A methionine sat in the middle of this site, on a helix of the target, with a pair of phenylalanines to one side and a lysine-bearing loop to the other. The target was PTS sugar transporter subunit IIA from Lactobacillus, and its partner was a three-helix minibinder of 66 residues. Every structure and outcome here came from a model's prediction, with no experiment behind it.

The target sequence: MFNIIIATHGHLAGEFLRVLQSFFGQTKKVKTVELGDQGIDQFSKKVENVVEPLVDEPVIIFCDIAGGTPFNEFAKKSTAWENESYLFGGVSLPVLVETLNLRMQNKPLKDVVDKIEKMVPLTRFELKNVKGDDDE

The starting binder: MSELEKKLKETRKKYIPQLERALKELKENPEYGSQEDIEELQEHIDALKAGGGESLVKWLAIYTFN

Predicted complex (target, then binder):
Amino acid sequence: MFNIIIATHGHLAGEFLRVLQSFFGQTKKVKTVELGDQGIDQFSKKVENVVEPLVDEPVIIFCDIAGGTPFNEFAKKSTAWENESYLFGGVSLPVLVETLNLRMQNKPLKDVVDKIEKMVPLTRFELKNVKGDDDE
Amino acid sequence: MSELEKKLKETRKKYIPQLERALKELKENPEYGSQEDIEELQEHIDALKAGGGESLVKWLAIYTFN
């Protein structure tokens, strides 16, 4: 089964993991990396420590913001991966739930990526008052 | 039993066999996962059979098993 990395500004990654655990119970092979007040150098070291043991394994990386510091630090490691690797920005809870659901079904990472790329980023519900007796 | 409870029960009946098939694949194909993957999936199946995972089952009922 592939590995999931969630990398964010602040504690967003940890909160995402807590919610995933409420959906699935124990969630092995899910790593979180948080950019806190300790700056980019310590964050880069955290990234290195997460990447190094996983270079031979398939991985998907979810960041909060494409082009943000967590995203850019993982993008710098693009040549480290010796197996399948995918990097995303703009992660959402629906994407994470679907990713883990498909992993629990033993779907190949490529098929998971193909599915989640088609998920809409936002779902709008129109908030309208009910019109009277107009049947049109 | 409410319409929601009926949908959740039906959803468990569809989902659990898919996970059991995945578990069999992991056991028969060591290249797909480790012993830890097998244990995690088995624990997930057992929890679902015991009535756990309600948030996941609700999500599946809405977005996967329409």

That methionine was target M104. The binder's first helix lay along target N101 and M104 through N106. Its second reached from M104 to target M1, K28 and K29, and its third covered target F23, F24, V97 and E98. Each trial mutated the best design so far, which we'll call the parent.

## Trial 1: Positions 18, 22 and 37

We began with Q18->G, A22->S and D37->A. In the first helix, Q18 grazed target Q105 and A22 rested against it. In the second, D37 touched target M1 and formed a salt bridge with K29.

Relative to the parent, these mutations made a poorer predicted binder. S22 gained a hydrogen bond to the target Q105 backbone, but the salt bridge disappeared, and binder Y15 and L19 lost packing. Either the missing charge or a helix loosened by glycine could have been responsible.

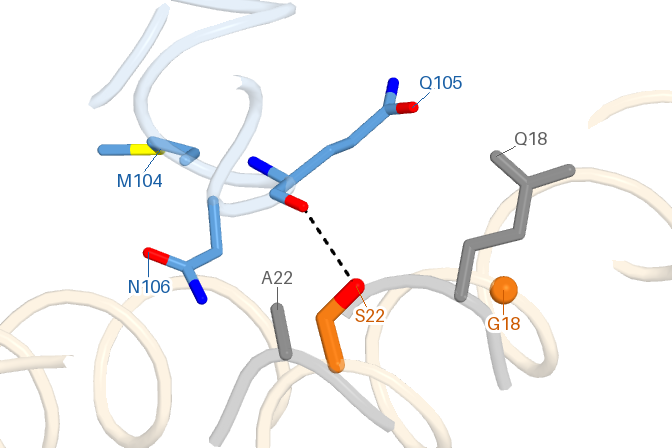
A22->S and Q18->G beside target M104, Q105 and N106, with old side chains gray, new ones orange and target residues blue. The close-ups each come from a single predicted structure, whose polar contacts are dashed; the description keeps to bonds found in a majority of the models.

## Trial 2: Positions 18, 40 and 55

Next came Q18->Y, E40->N and S55->N. Q18 skimmed target Q105, and S55, in the third helix, touched target F23. E40, in the second, lay against target T27, K28 and M104 and hydrogen-bonded to the K28 backbone.

Computationally, this binder bound very unfavorably compared with the parent. It could not be placed reliably on the target, so there were no contacts to tell us why.

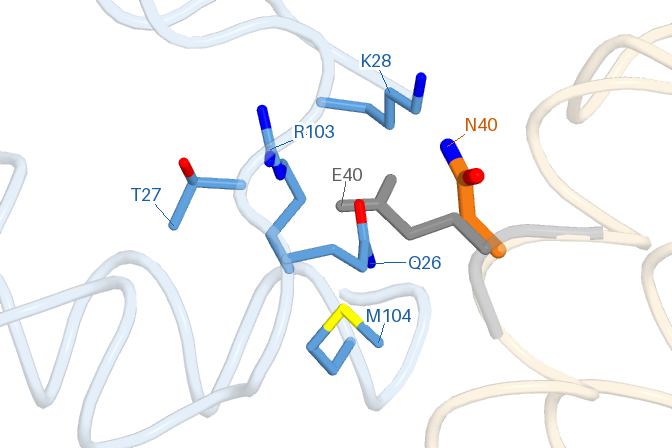
E40->N among target T27, K28, R103 and M104.

## Trial 3: Positions 26, 37 and 39

This trial combined L26->Y, D37->R and E39->W. L26, in the first helix, leaned on target M1 and N106, D37 paired with target K29, and E39 had no lasting partner.

Together, the mutations likely disfavored complex formation, and strongly. No dependable pose emerged. An arginine facing target K29 may have replaced attraction with repulsion, although the two new aromatic rings could also have contributed.

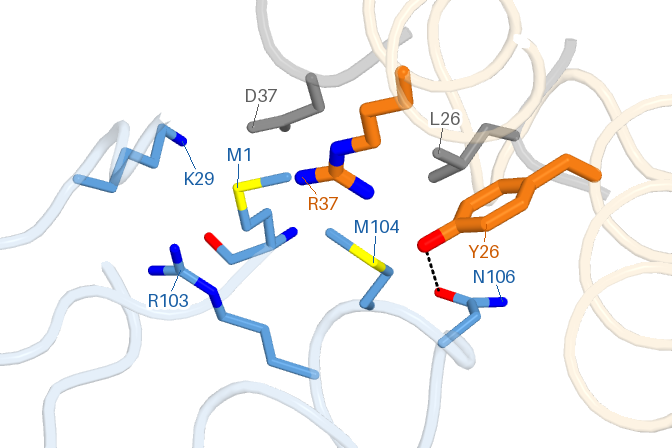
L26->Y and D37->R near target M1, K29 and N106.

## Trial 4: Position 55

S55->K, on its own, replaced the small serine that sat against target F23.

This mutation within the binding region favored binding in the model, and the variant became the parent. K55 still touched F23, and now also lay against target S22 and hydrogen-bonded to it. Lysine's length probably helped, since it offers a carbon chain for packing and a polar tip beyond.

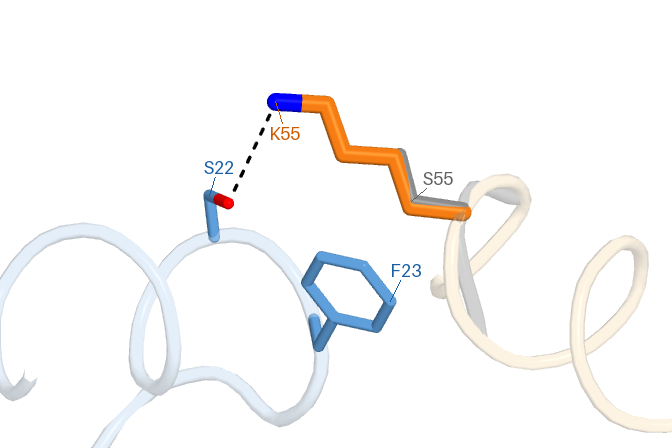
S55->K beside target S22 and F23.

## Trial 5: Positions 26 and 32

Here the mutations were L26->M and Y32->K. L26 touched target M1 and N106, while Y32, in a binder loop, shared a backbone-to-backbone hydrogen bond with M1.

Against the target, the variant was predicted to perform on par with the parent, and it was not kept. M26 retained leucine's partners, the K32 backbone bonded to target N106, and binder D37 and L41 gained contacts with M1. Binder E25, however, lost its bond to N106, so gains and losses may have cancelled.

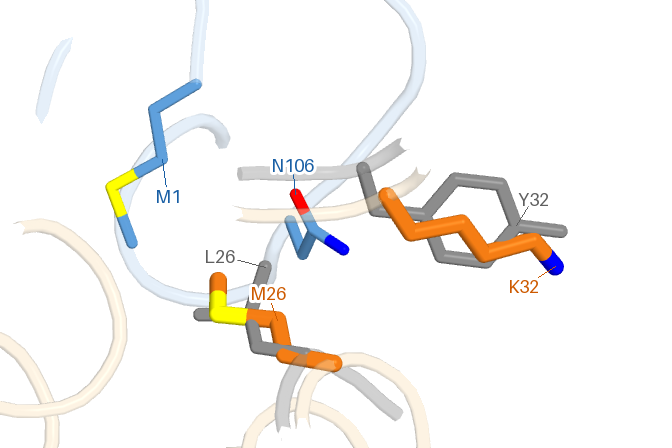
L26->M and Y32->K with target M1 and N106.

## Trial 6: Position 40

E40->K reversed a charge. In this parent, E40 touched target K28 and M104, bonded to the K28 backbone and formed a salt bridge with target R103.

The mutation made the design a far poorer predicted binder than the parent, with no trustworthy pose. Lysine's side chain cannot accept a backbone hydrogen bond, and its positive charge was presumably unwelcome beside K28 and R103.

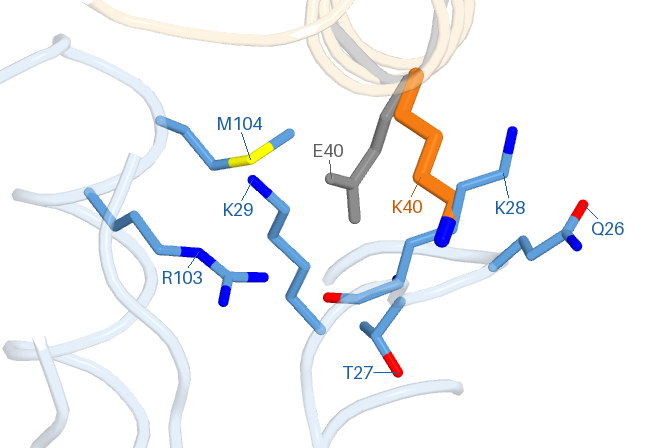
E40->K, laid onto the earlier design's pose, near target K28, K29, R103 and M104.

## Trial 7: Positions 26, 40 and 41

Now we had L26->M, E40->Y and L41->T. L26 met target M1 and N106, E40 engaged target K28, R103 and M104, and neighboring L41 rested on M104.

Computationally, the binder carrying these mutations bound favorably compared with the parent, and all three went forward. Y40 spread across target M1, T27, K28 and M104, hydrogen-bonding to the backbones of Q26 and K28. M26 kept only N106, and T41 made just glancing contact. Tyrosine's broad ring and hydroxyl plausibly outweighed the lost salt bridge, though this trial did not isolate it.

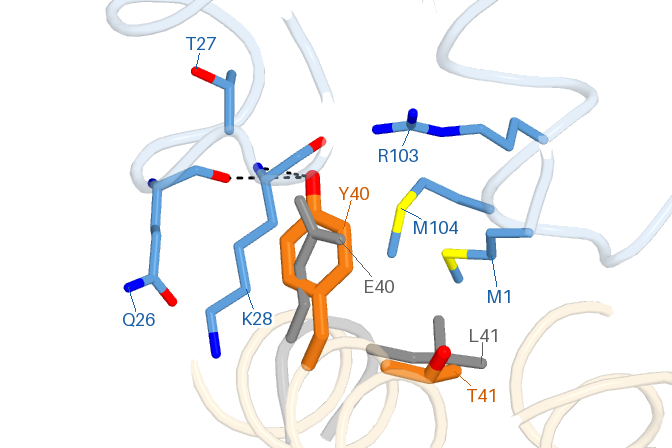
E40->Y and L41->T among target M1, Q26, T27, K28 and M104.

## Trial 8: Positions 40, 44 and 60

Y40->N came with H44->L and L60->F. Y40 held the target loop from Q26 to K28, H44 sat a helical turn away on target M104, and L60, in the third helix, brushed target N101.

The combination likely disfavored complex formation by a wide margin. The model found no convincing arrangement. Losing the tyrosine's reach was one reasonable suspect, but the three effects could not be separated.

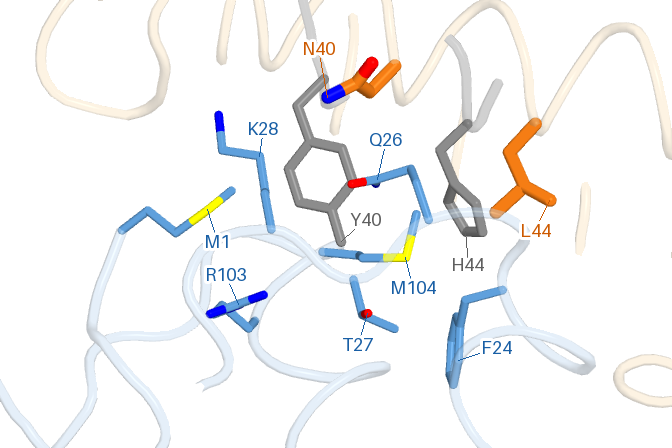
Y40->N and H44->L near target F24, Q26, K28 and M104.

## Trial 9: Position 44

H44->Q changed only the histidine lying against target M104.

This mutation was predicted to disfavor binding. Yet Q44 kept that contact and added hydrogen bonds to the backbones of target F24 and Q26. Meanwhile, binder Y40 lost its bond to target K28, and binder L56 came off target F23. The new bonds may have come at the expense of the neighbors' fit.

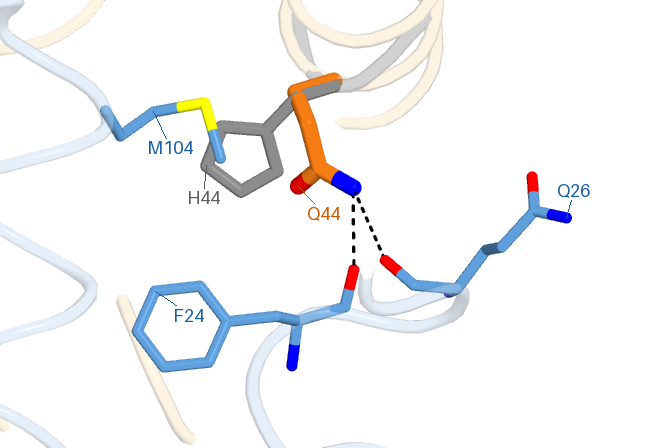
H44->Q beside target F24, Q26 and M104.

## Trial 10: Positions 40 and 41

Y40->E restored the original glutamate, alongside T41->N. Y40 spanned target M1, M104 and the Q26 to K28 loop, whereas T41 only skimmed M1 and M104.

Against the target, the variant performed worse than the parent in the calculation. E40 held only target K28, N41 settled on M104, and binder Y15 and L19 slipped off target Q105. This fit the idea that the ring's wider coverage mattered, although position 41 had changed too.

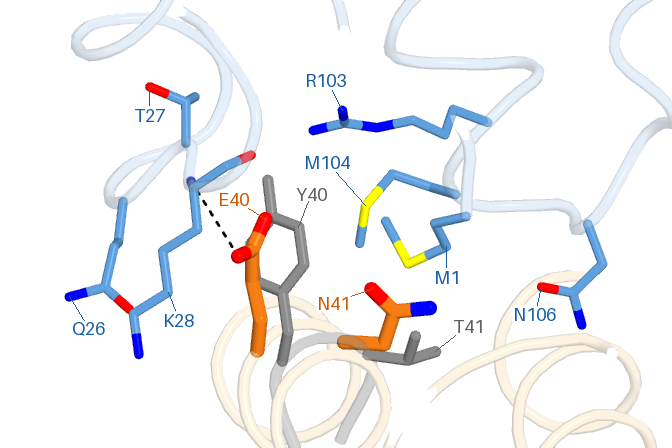
Y40->E and T41->N among target M1, Q26, K28 and M104.

## Trial 11: Positions 25 and 43

E25->R and E43->N removed two negative charges. E25, in the first helix, lightly touched target N106, and E43, in the second, grazed target Q26 and K28.

Relative to the parent, the pair made a poorer binder in the model. R25 bonded to the target Q105 backbone, while N43 had no persistent contact. Perhaps the lost charge weakened attraction to this lysine-bearing site, but the contacts alone did not explain the result.

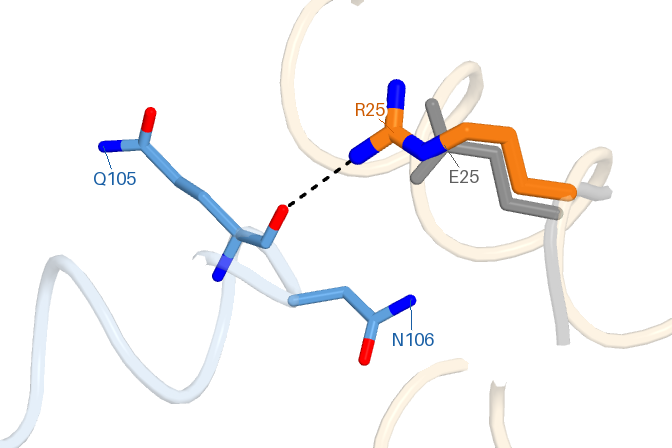
E25->R next to target Q105 and N106.

## Trial 12: Position 59

W59->L exchanged one hydrophobic residue for another in the third helix, where tryptophan covered target F23, V97 and E98.

Computationally, the leucine variant bound much less favorably than the parent. L59 reached F23 and V97 but not E98, and binder K55 lost its hold on target S22. This patch apparently needed the size of the tryptophan ring as well as its hydrophobicity.

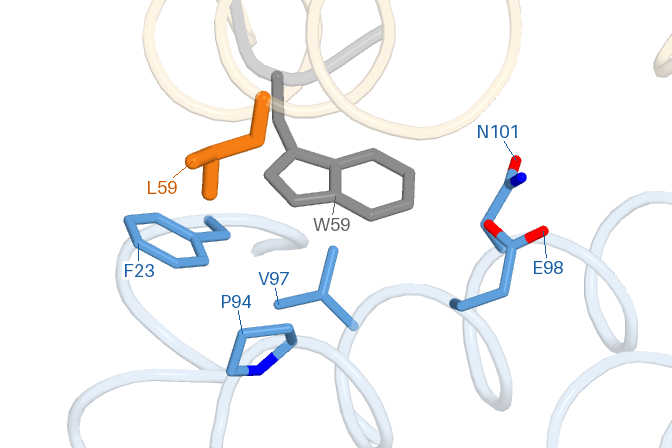
W59->L facing target F23, V97 and E98.

## Trial 13: Positions 40 and 59

Y40->N and W59->I replaced both the ring on the target's Q26 to K28 loop and the ring over target F23, V97 and E98.

These mutations likely disfavored complex formation severely. The pose was too uncertain to read, but smaller side chains had presumably left both patches poorly covered.

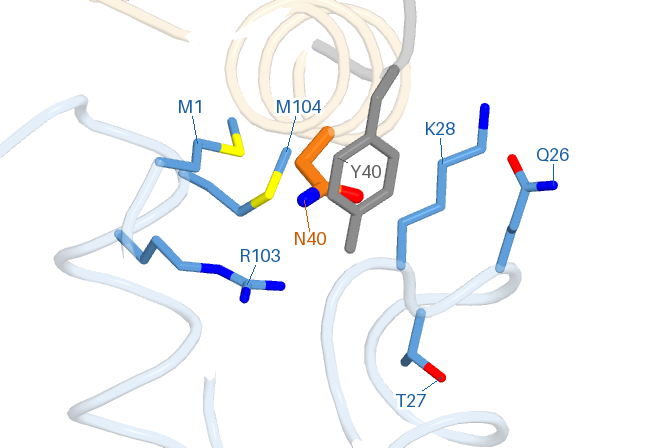
Y40->N, overlaid on the earlier design's pose, near target M1, Q26, K28 and M104.

## Trial 14: Position 25

E25->Q swapped an acid for a similarly sized amide, at a position in faint contact with target N106.

The mutation had a neutral influence on predicted binding, and the parent stayed. Q25 brushed N106 just as lightly, suggesting that this particular negative charge was dispensable.

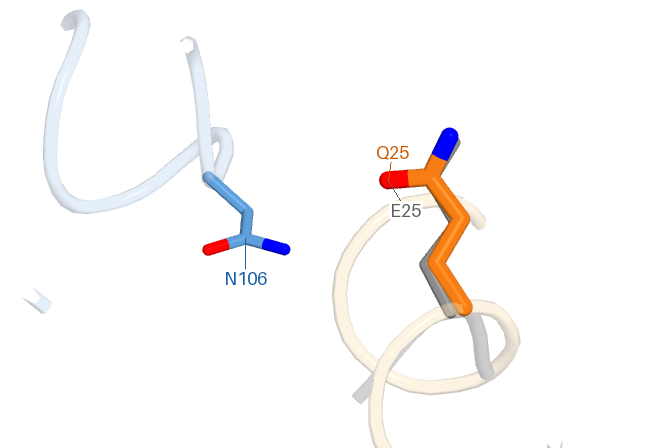
E25->Q beside target N106.

## Trial 15: Positions 25 and 59

E25->L was paired with W59->N. The glutamate grazed target N106, and the tryptophan lay across target F23, V97 and E98.

Against the target, the variant was computed to perform far worse than the parent, and no reliable pose was found. A small polar residue probably suited F23 and V97 badly, though L25 may have added to the cost.

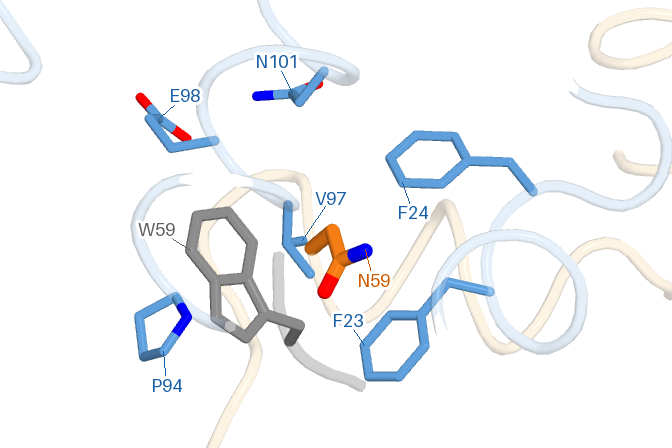
W59->N, placed on the earlier design's pose, facing target F23, F24, V97 and E98.

## Trial 16: Positions 32 and 64

Y32->K returned, this time with T64->V. Y32 by now only skimmed target M1 and N106, and T64, late in the third helix, brushed target N101.

Relative to the parent, these mutations made a better predicted binder, and both were carried forward. The K32 backbone bonded to target N106, binder E25 regained its own bond there, and V64 remained marginal. A better-seated loop was one possible reason, but Y32->K had brought no net gain in trial 5, and neither mutation was tested alone.

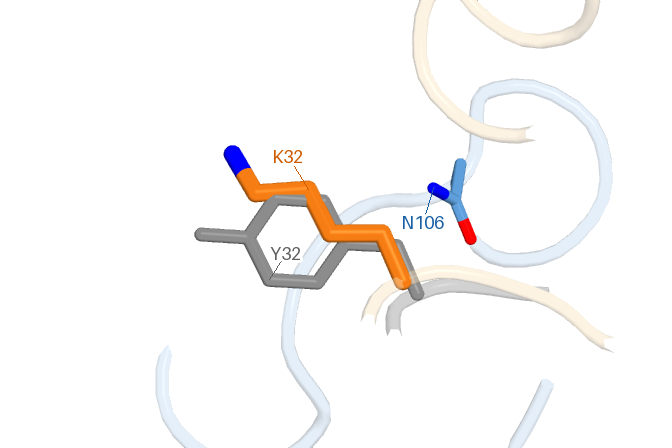
Y32->K next to target N106.

## Trial 17: Positions 26, 37 and 56

M26->R, D37->V and L56->I altered every helix. M26 rested on target N106, D37 bonded to target M1 and paired with K29, and L56 lay against target F23 and F24.

Computationally, this binder bound far less favorably than the parent. I56 kept both phenylalanines and R26 bonded to the target R103 backbone, but V37 retained only packing against M1. Binder Y15, L19 and K32 lost contacts too. The missing aspartate may have mattered, as may the poorer fit of beta-branched residues in helices.

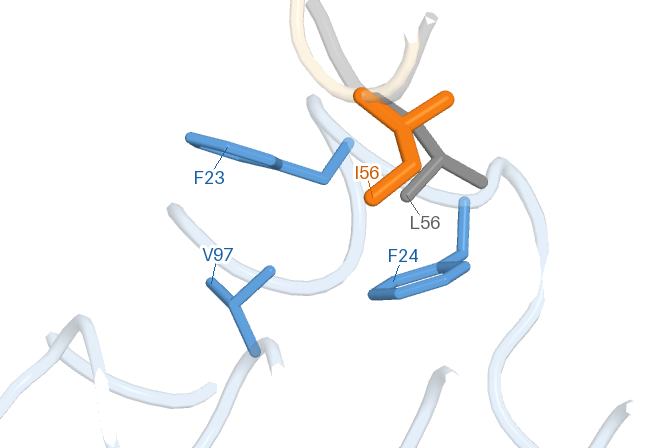
L56->I beside target F23, F24 and V97.

## Trial 18: Position 40

Y40->D put a short acid in place of the tyrosine that touched target M1, T27, K28 and M104 and bonded to the loop's backbone.

This mutation likely disfavored complex formation greatly. D40 formed a salt bridge with K28 but reached nothing else, and binder D37 lost its bonds to target M1 and K29. A complementary charge, it seemed, could not replace reach and packing.

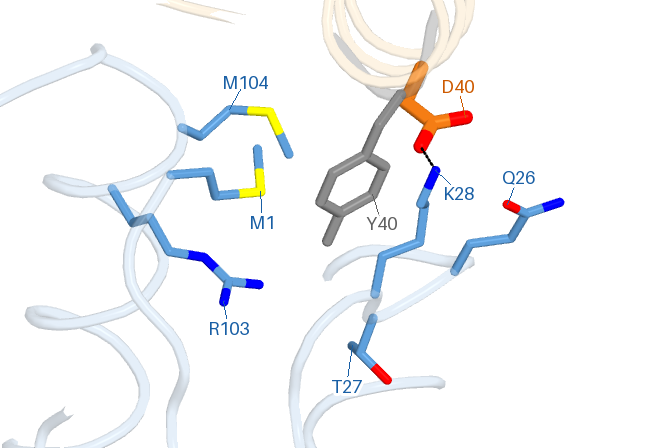
Y40->D among target M1, Q26, T27, K28 and M104.

## What this target wanted

The best design came from trial 16 and was predicted to bind far better than the start. It carried L26->M, Y32->K, E40->Y, L41->T, S55->K and T64->V.

Its sequence: MSELEKKLKETRKKYIPQLERALKEMKENPEKGSQEDIEYTQEHIDALKAGGGEKLVKWLAIYVFN

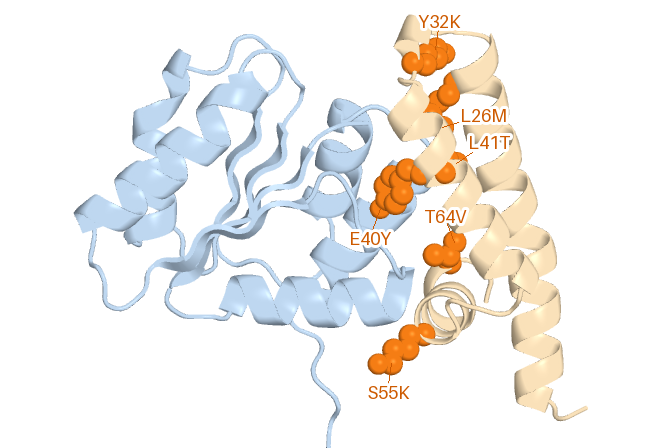
The whole final complex, with the target pale blue, the binder pale orange and side chains that differ from the start as orange spheres.

So what did the predictions favor? They favored large aromatic residues at two binder positions: tyrosine at 40, reaching target M1, M104 and the backbone of the Q26 to K28 loop, and tryptophan at 59, over target F23, V97 and E98. They preferred lysine to serine at 55, beside target S22, and histidine to glutamine at 44, against target M104. Aspartate at 37 appeared to suit target K29, although it was only ever replaced alongside other mutations. Around these, binder Y15, L19 and A22 lined target Q105, E25, M26 and the K32 backbone met target N106, and L56 covered the phenylalanines.

The predictions argued against a short or positive side chain at 40, against shrinking 59 and, more tentatively, against removing the acid at 37. They also gave no reward to a new hydrogen bond or salt bridge that came with the loss of the packing around it.